# Fitting an antibody to a charged helical surface

A surface crowded with charges poses a chemical problem: each polar group that a binder buries gives up water and needs a suitable partner in return. The target here, a DUF4250 domain-containing protein from Alteromonadales, presents a largely helical site where acidic and basic side chains lie close together, alongside a phenylalanine. The binder is an antibody Fv, the paired heavy and light variable domains. However plausible, all structures and binding effects described here are computed predictions, not measurements.

Target sequence: MDLHKATNMDPNILLGIVNDQLRHECKDLHSLAMMMDVDEFTLEDKMARIGYHYEADLNQFSPDL

Starting antibody: VH: EVQLVQSGAEVKKPGESLKISCKGSGYTFTSYAIGWVRQMPGKGLEWMGFIRPRYSRTNYAPSFQGQVTISADKSISTAYLQWSSLKASDTAMYYCARGNRGGSFSGLASWGQGTLVTVSS VL: DIQMTQSPSSLSASVGDRVTITCRASQSISNYLAWYQQKPGKAPKLLIYAASTLQSGVPSRFSGSGSGTDFTLTISSLQPEDFATYYCQQDNSTPWTFGQGTKVEIK

Here is the predicted structure of the unmutated complex.
């Protein structure tokens, strides 16, 4: 997958990809952002558009309450 | 009705500090991000940065990193933009704007009325 | 940073004219593009978001189109109250960035 196009992706599809990367490849949001060449806040904003936020304790994007 | 009410106009000298405010009402303050936009006299709009009050997370555009501080006080539904040492080049209109639910910035539908800051020696 | 370039910088048109303003992004931003109207001494007003979605309460004479790098705001029949400066803004990637603005004057 060409992760440099992540910011143009459907956020619902992106959610699955980023959570898979956080589960298996990346230890935190910072390392995920570096791998994808996208800043943390851009990723958080994309996820916020579909009602998700980053939970550091779980190292994943979780649904808003 | 959603409202963002900003503090009044300021006239300052170079080297002075300043903190301007943006008070939100008519919505749950912690559910939305607040961004700040600068408009220099006769110029266009410039994104400065934002805060997500619920998560206490801030982002700054590179040219404003280290130049201003964005903060919020959740207990009074207020966001702030602050300078420790003003420069004449900080003379501008400053707007706050609210993001969408969840803290996203997909279209900024709610804006404050603006705070004119004039810095002159 | 993603640069947004608007064309034209200014224009004059008569009431009833069709007005077209363009905005070009320095890289693809998909449909993450908003349009704002700003009148002198007032805060910007959101017209269009997601490239083509009309904001609630905005007259239907305003429309947006485009995806990727090239975007257009169209006013189908210019009204006297449409005298203003118009800005595009990308919200694809931080820092969010605005175009330089297009001033529309009514003759």
């Amino acid at each position: 997958m060409d992760l440099h196009k992540a910011t143009n992706m459907d956020p619902n599809i992106l959610l699955g990809i980023v959570n898979d990367q956080l589960r298996h490849e990346c230890k935190d949001l910072h390392s995920l952002a570096m791998m994808m060449d996208v800043d943390e806040f851009t990723l958080e904003d994309k996820m916020a558009r579909i009602g998700y936020h980053y939970e550091a304790d779980l190292n994943q994007f979780s649904p808003d309450l | 009705e959603v409202q963002l009410v900003q503090s009044g106009a300021e006239v300052k000298k170079p080297g002075e500090s300043l903190k301007i405010s943006c008070k939100g009402s008519g919505y749950t303050f912690t559910s939305y991000a607040i961004g700040w936009v600068r408009q220099m006299p006769g110029k266009g709009l410039e994104w400065m940065g934002f805060i997500r009050p619920r998560y206490s997370r801030t982002n700054y555009a590179p040219s404003f990193q280290g130049q201003v501080t964005i903060s919020a006080d959740k207990s009074i539904s207020t966001a702030y933009l602050q300078w420790s040492s003003l420069k004449a080049s900080d003379t501008a209109m400053y707007y706050c704007a609210r993001g969408n639910r969840g803290g996203s910035f997909s279209g900024l539908a709610s804006w404050g009325q603006g705070t004119l800051v004039t810095v002159s020696s | 940073d993603i640069q947004m370039t608007q064309s034209p910088s200014s224009l004059s048109a008569s009431v009833g004219d069709r007005v077209t303003i363009t905005c070009r992004a320095s890289q693809s931003i998909s449909n993450y593009l908003a349009w704002y109207q700003q009148k002198p001494g007032k805060a910007p007003k959101l017209l269009i978001y997601a490239a083509s979605t009309l904001q609630s309460g905005v007259p239907s004479r305003f429309s947006g189109s485009g995806s990727g790098t090239d975007f257009t705001l169209t006013i189908s029949s210019l009204q006297p109250e449409d005298f203003a400066t118009y800005y595009c803004q990308q919200d694809n990637s931080t820092p969010w960035t605005f175009g330089q603005g297009t001033k529309v004057e009514i003759k």

The prefixes H: and L: mark the antibody's heavy and light chains, and unprefixed residues belong to the target. Numbering is sequential along each chain and follows no antibody scheme. Each mutant is made from, and compared with, the reference, meaning the best design so far.

## Mutant 1

H:arginine 52 to lysine is paired with L:aspartate 91 to glutamate. Both original residues form salt bridges, H:Arg52 from the CDR-H2 loop to Glu44 and L:Asp91 from CDR-L3 to Arg49. For this pair, the predicted binding verdict is strongly unfavorable, and the starting design remains the reference.

No reliable bound structure emerges, so contacts cannot explain the loss. Conserving charge evidently does not guarantee a conserved fit.

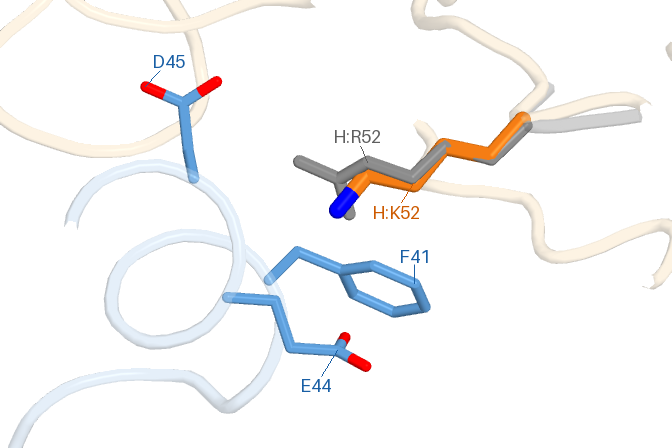
H:arginine 52 to lysine is laid onto the earlier pose near Phe41, Glu44 and Asp45, with the old side chain gray, the new one orange and target residues blue. Each close-up shows one of several predicted models, with close polar atoms joined by dashes; a bond that most other predictions lack is treated as absent in the text.

## Mutant 2

L:aspartate 91 to glutamate, facing Arg49, now accompanies H:glycine 107 to isoleucine, at a CDR-H3 position with no stable target contact. This mutant should bind more tightly than the reference, and both substitutions are carried forward.

L:Glu91 keeps a backbone hydrogen bond to Arg49 but loses the salt bridge, and H:Ile107 finds no lasting partner. H:Arg52 switches from Glu44 to Asp64, and some packing on Phe41 and Lys46 disappears. These contacts do not explain the gain, though replacing a flexible glycine may steady the loop.

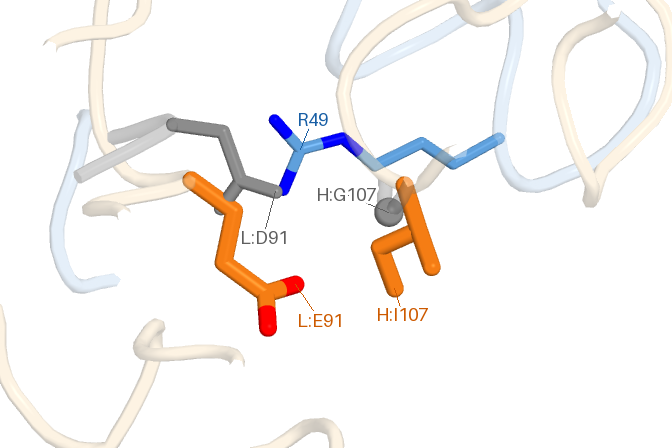
L:aspartate 91 to glutamate and H:glycine 107 to isoleucine are shown with Arg49.

## Mutant 3

The substitutions are H:tyrosine 55 to glycine, L:tyrosine 32 to glutamate and L:serine 93 to threonine. H:Tyr55 hydrogen-bonds to His53 and Asp64, while L:Ser93 rests against Thr42. In CDR-L1, L:Tyr32 contacts Asn8 and the Met9 backbone. The short version is likely no change in binding, so the reference stays.

L:Glu32 forms salt bridges with Lys46 and Arg49, but H:Gly55 loses contact and L:Thr93 only grazes the target. The new charge pairing may offset what the aromatic residues supplied.

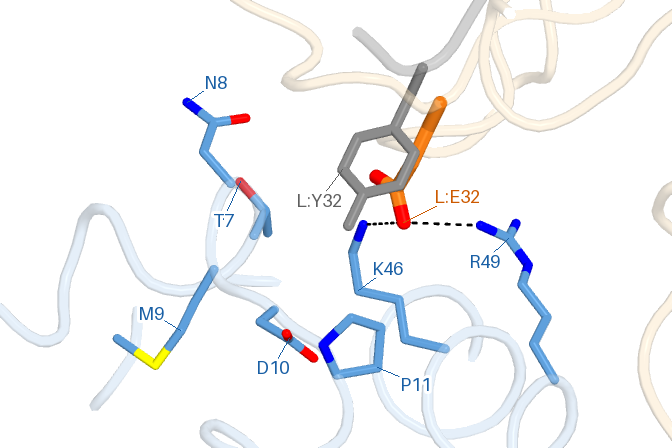
L:tyrosine 32 to glutamate is shown near Asn8, Met9, Lys46 and Arg49.

## Mutant 4

Within CDR-L3, L:glutamate 91 to glutamine joins L:tryptophan 96 to serine. The glutamate's backbone bonds to Arg49, and the tryptophan lies against Asp45. This mutant is predicted to bind far less tightly than the reference and is set aside.

L:Gln91 preserves the backbone bond, whereas L:Ser96 no longer holds Asp45. Losing the large indole ring plausibly leaves a gap that gains elsewhere cannot repay, although removing a negative charge near Arg49 may also matter.

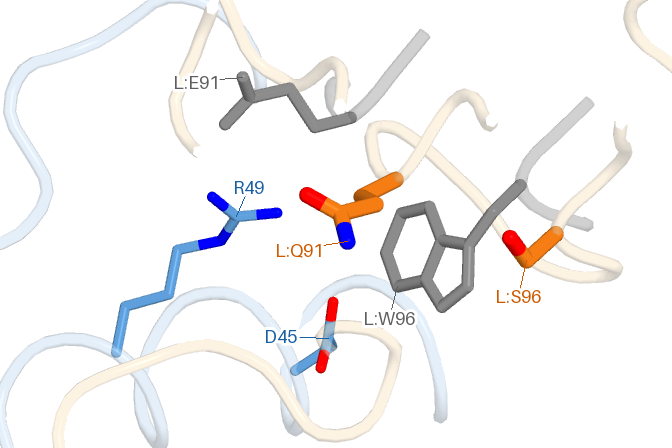
L:glutamate 91 to glutamine and L:tryptophan 96 to serine appear with Asp45 and Arg49.

## Mutant 5

H:tyrosine 55 to histidine alters the partner of His53 and Asp64, while H:asparagine 100 to leucine alters a CDR-H3 residue without persistent target contact. The mutant's modelled binding outperforms the reference, and both substitutions are kept.

Neither new side chain engages the target steadily. However, H:Arg52 returns from Asp64 to Glu44 and the H:Ser106 backbone bonds to Asp45, while H:Ser104 and L:Glu91 lose contacts with Arg49. The benefit may be indirect, arising from how the loops settle, and cannot be assigned to either substitution.

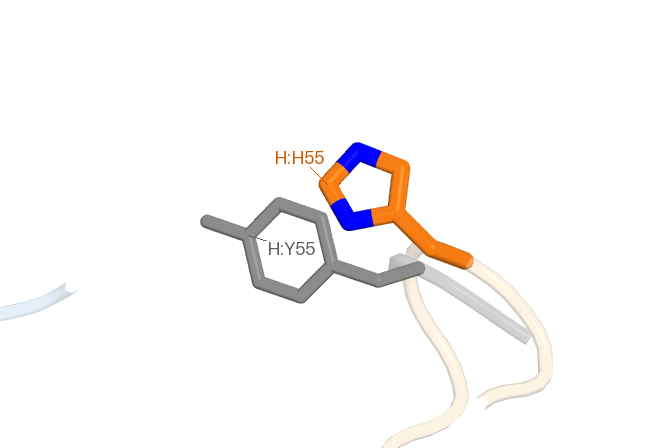
H:tyrosine 55 to histidine is shown with the old binder laid onto the new pose and no target residue close enough to draw.

## Mutant 6

CDR-H3 receives H:glycine 103 to tyrosine, H:serine 106 to tryptophan and H:isoleucine 107 to glutamine. In the reference, these residues respectively brush Ala48, hydrogen-bond to Asp45 and pack against Arg49. The computed verdict on binding is strongly unfavorable, and none is retained.

The complex cannot be placed with confidence. Two bulky rings may overcrowd a loop lying close to the target helix, but that remains conjecture.

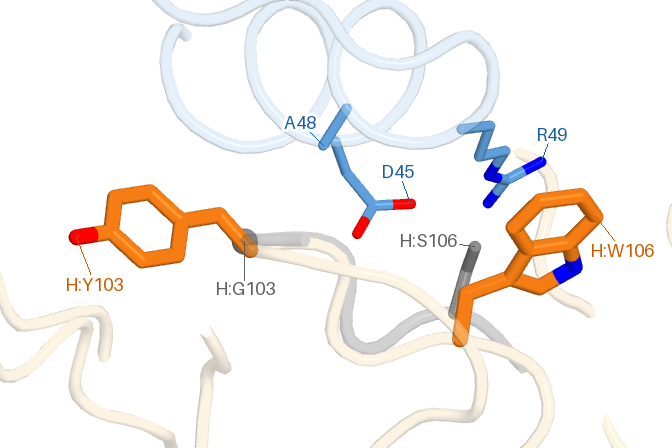
H:serine 106 to tryptophan and H:glycine 103 to tyrosine are shown with Asp45, Ala48 and Arg49.

## Mutant 7

H:arginine 52 to lysine comes with H:histidine 55 to tyrosine. The arginine packs against Glu44 and pairs with its charge, while the histidine has no regular partner. This mutant should bind less tightly than the reference, which stands.

H:Lys52 retains the salt bridge without the packing, and H:Tyr55 makes no stable contact. Either the lost packing or an indirect effect of the tyrosine could be responsible.

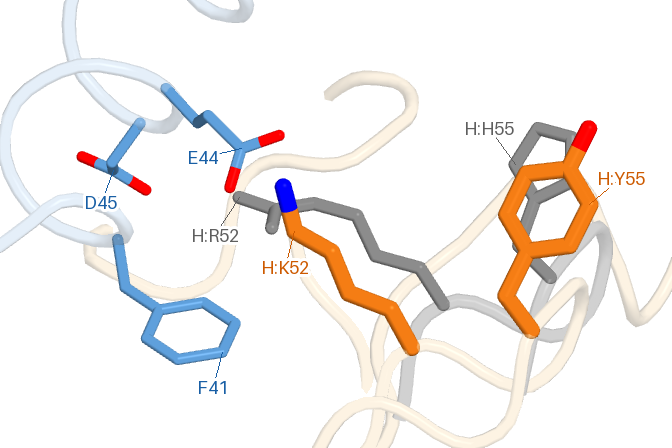
H:arginine 52 to lysine and H:histidine 55 to tyrosine appear with Phe41, Glu44 and Asp45.

## Mutant 8

H:serine 106 to aspartate is combined with L:tyrosine 32 to phenylalanine. The serine hydrogen-bonds to Asp45, and the tyrosine bonds to the Met9 backbone while lying against Asn8, Lys46 and Arg49. In short, binding is likely much worse, and the reference is unchanged.

H:Asp106 gains a salt bridge to Arg49 but gives up the bonds to Asp45. L:Phe32 keeps the ring packing and adds Pro11, yet loses the Met9 bond. A carboxylate beside Asp45 probably causes repulsion, though the tyrosine's missing hydroxyl could contribute.

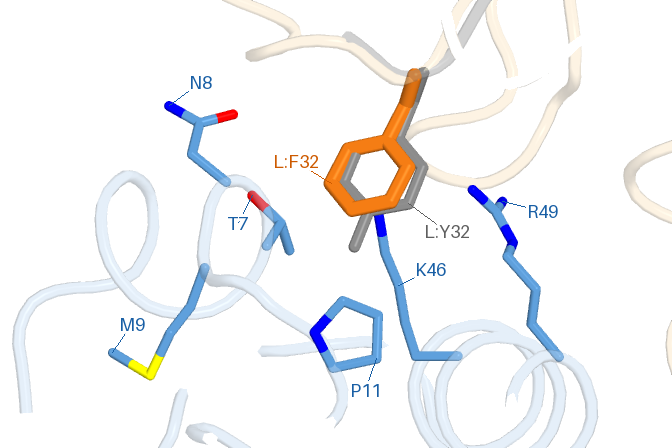
L:tyrosine 32 to phenylalanine is shown near Asn8, Met9, Pro11, Lys46 and Arg49.

## Mutant 9

The substitutions are H:arginine 52 to lysine, H:asparagine 59 to tyrosine and H:glycine 103 to glutamate. The old residues respectively pair with Glu44, rest on Phe41 and skim Ala48. This mutant is predicted to bind more tightly than the reference, and all three are carried forward.

H:Lys52 still bridges to Glu44, H:Tyr59 packs against Phe41, and H:Glu103 remains marginal at Ala48. An aromatic ring may suit Phe41 better than a small amide does, and glutamate may influence loop shape or longer-range attraction. Lysine has already appeared in two poorer mutants, so its companions are likelier sources of the gain, though neither is isolated.

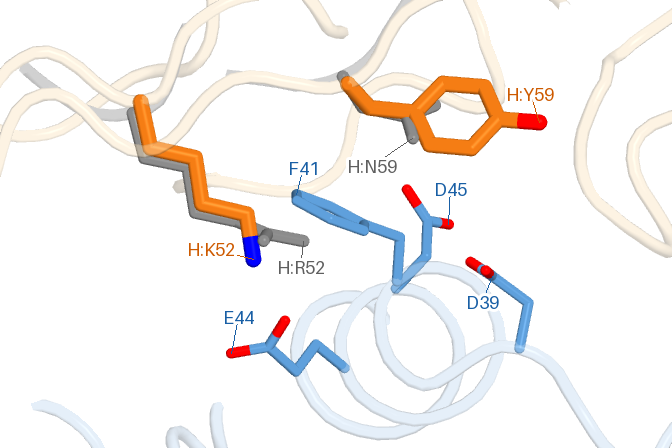
H:arginine 52 to lysine and H:asparagine 59 to tyrosine appear with Asp39, Phe41, Glu44 and Asp45.

## Mutant 10

H:arginine 54 to lysine changes a CDR-H2 residue with no sustained contact, and H:glutamate 103 to glycine changes one that just reaches Ala48. Predicted binding underperforms the reference, so both are dropped.

The new residues engage the target no more than the old, while H:Phe105 gains packing on Asp45. The contacts leave the decline unexplained, but added flexibility from glycine is one possibility.

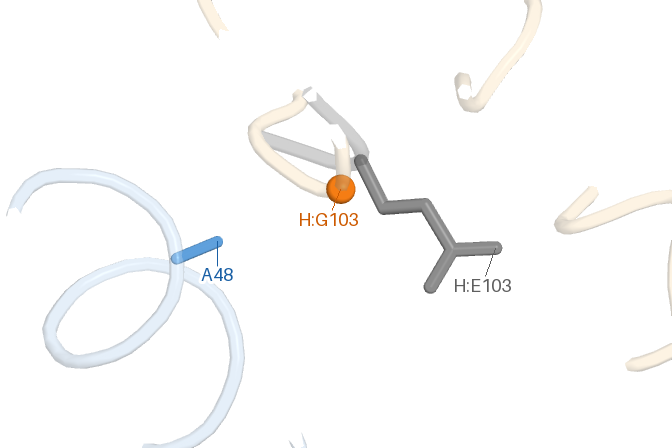
H:glutamate 103 to glycine is shown beside Ala48.

## Mutant 11

This mutant combines H:tyrosine 59 to arginine, L:serine 28 to isoleucine and L:asparagine 92 to arginine. H:Tyr59 contacts Phe41, the L:Ser28 backbone bonds to Asn8, and L:Asn92 hydrogen-bonds with Thr7, Asn8 and Lys46. The predicted binding verdict is unfavorable, and the reference holds.

H:Arg59 stays on Phe41 and adds a salt bridge to Asp39, while L:Ile28 keeps the backbone bond. L:Arg92 still bonds to Thr7 and Asn8 but loses the Thr7 backbone and Lys46. Disturbing this compact polar network, or removing the aromatic partner of Phe41, may cost more than the salt bridge earns.

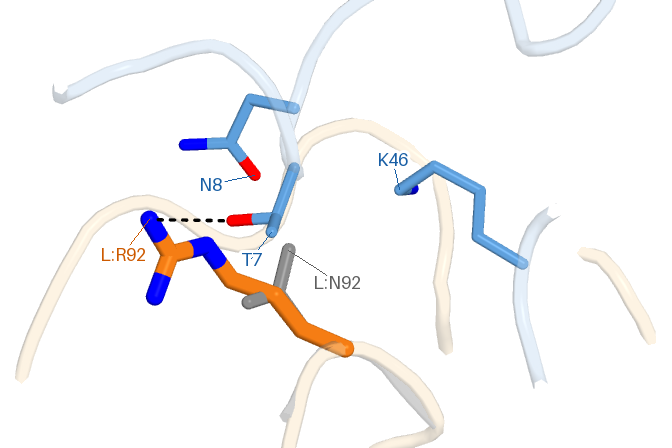
L:asparagine 92 to arginine is shown with Thr7, Asn8 and Lys46.

## Mutant 12

H:phenylalanine 50 to leucine accompanies H:histidine 55 to tyrosine and L:serine 93 to glycine. H:Phe50 sits against Phe41, H:His55 lacks a stable partner, and L:Ser93 grazes Thr7 and Thr42. The mutant should bind less tightly than the reference and is not kept.

H:Leu50 still meets Phe41, H:Tyr55 stays unengaged, and L:Gly93 brushes only Thr42. Neighboring L:Asn92 loses its bond to the Thr7 backbone and gains one to Lys46. Poorer ring packing or a looser CDR-L3 could account for the result.

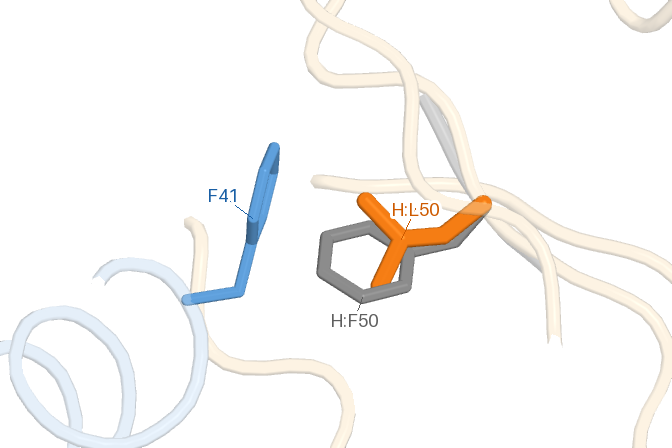
H:phenylalanine 50 to leucine is shown beside Phe41.

## Mutant 13

H:histidine 55 to tyrosine and L:serine 93 to glycine recur, now with H:glutamate 103 to glycine. The histidine has no steady partner, the serine skims Thr7 and Thr42, and the glutamate skims Ala48. The short version is likely worse binding, leaving the reference in place.

The replacements make glancing contacts at most, but L:Asn92 shifts its bonds just as in mutant 12. That repetition suggests that an adjacent glycine unsettles it, although the heavy-chain substitutions may share the cost.

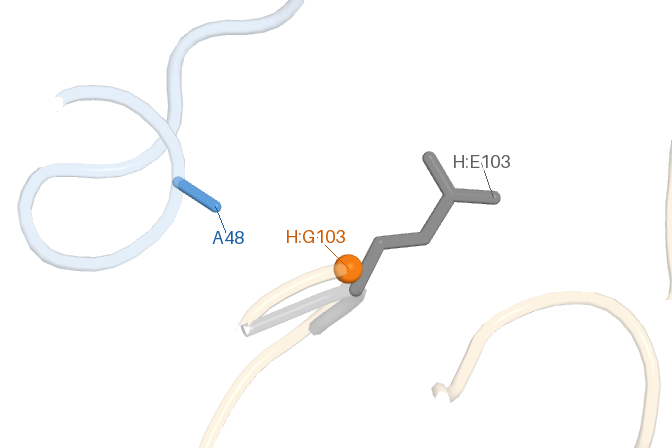
H:glutamate 103 to glycine appears with Ala48.

## Mutant 14

H:threonine 58 to leucine and L:isoleucine 29 to phenylalanine alter residues that lightly touch Phe41 and Asn8, respectively. This mutant is expected to bind less tightly than the reference and is discarded.

Both contacts remain slight, yet L:Asn92 loses its hold on Thr7 while gaining a bond to Lys46. The larger ring may displace the light-chain loops, though an effect of H:Leu58 cannot be excluded.

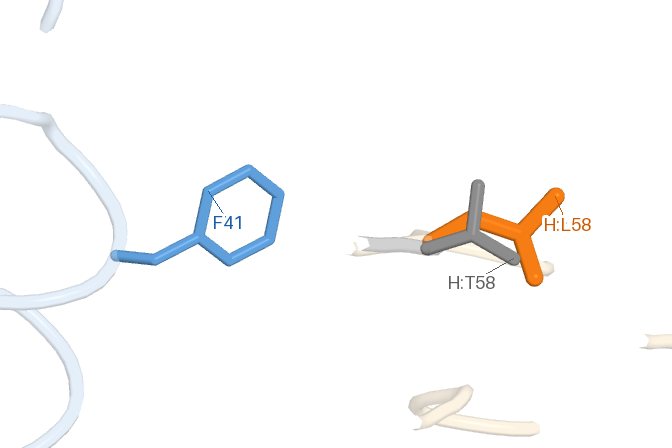
H:threonine 58 to leucine is shown near Phe41.

## Mutant 15

H:serine 104 to asparagine is paired with L:tyrosine 32 to arginine. The serine bonds to Asp45 and rests on Ala48, while the tyrosine contacts Asn8, Met9, Lys46 and Arg49. Modelled binding falls far below that of the reference, which is retained.

No dependable pose is available to explain this. Arginine could be repelled by Lys46 and Arg49, consistent with glutamate being tolerated there in mutant 3, and asparagine may fit poorly in the serine's space.

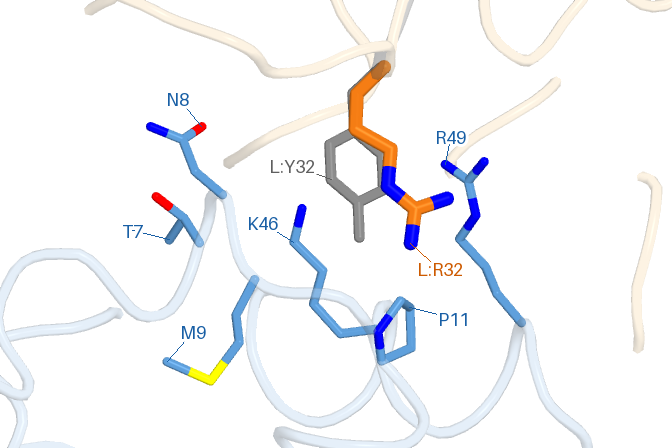
L:tyrosine 32 to arginine is laid onto the earlier pose near Asn8, Met9, Lys46 and Arg49.

## What this target wants from a binder

The best design is mutant 9, which differs from the start by H:Lys52, H:His55, H:Tyr59, H:Leu100, H:Glu103, H:Ile107 and L:Glu91. It is predicted to bind far better than the starting antibody, with moderate confidence in its modelled interface.

Final antibody: VH: EVQLVQSGAEVKKPGESLKISCKGSGYTFTSYAIGWVRQMPGKGLEWMGFIKPRHSRTYYAPSFQGQVTISADKSISTAYLQWSSLKASDTAMYYCARGLRGESFSILASWGQGTLVTVSS VL: DIQMTQSPSSLSASVGDRVTITCRASQSISNYLAWYQQKPGKAPKLLIYAASTLQSGVPSRFSGSGSGTDFTLTISSLQPEDFATYYCQQENSTPWTFGQGTKVEIK

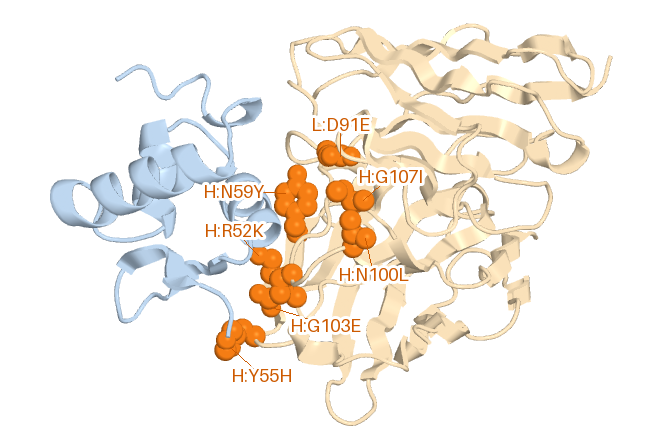
The final complex shows the target in pale blue and the binder in pale orange, with side chains that differ from the start as orange spheres.

In CDR-H2, the predictions favor aromatic rings at H:Phe50 and H:Tyr59 against Phe41, with positive charges alongside: H:Lys52 pairs with Glu44, and H:Arg57 with Glu40 and Glu44. Asp45 suits the small hydroxyl side chains of H:Ser104 and H:Ser106, supported by the H:Phe105 backbone and the broad ring of L:Trp96. Arg49 receives packing from H:Ile107 and L:Tyr32 and, in the final model, a salt bridge from L:Glu91. Compact polar residues complete the interface, with L:Asn92 at Thr7 and Asn8, and L:Thr94 at Asp39 and Thr42.

The predictions disfavor bulk or negative charge at H:Ser106, positive charge at L:Tyr32, a small replacement for L:Trp96, and disturbance around L:Asn92. They also favor keeping H:His55 and H:Glu103 despite their scant contacts. Because substitutions come in groups, each preference is an inference. Overall, the predictions favor preserving close packing and hydrogen-bond networks over adding a salt bridge at their expense.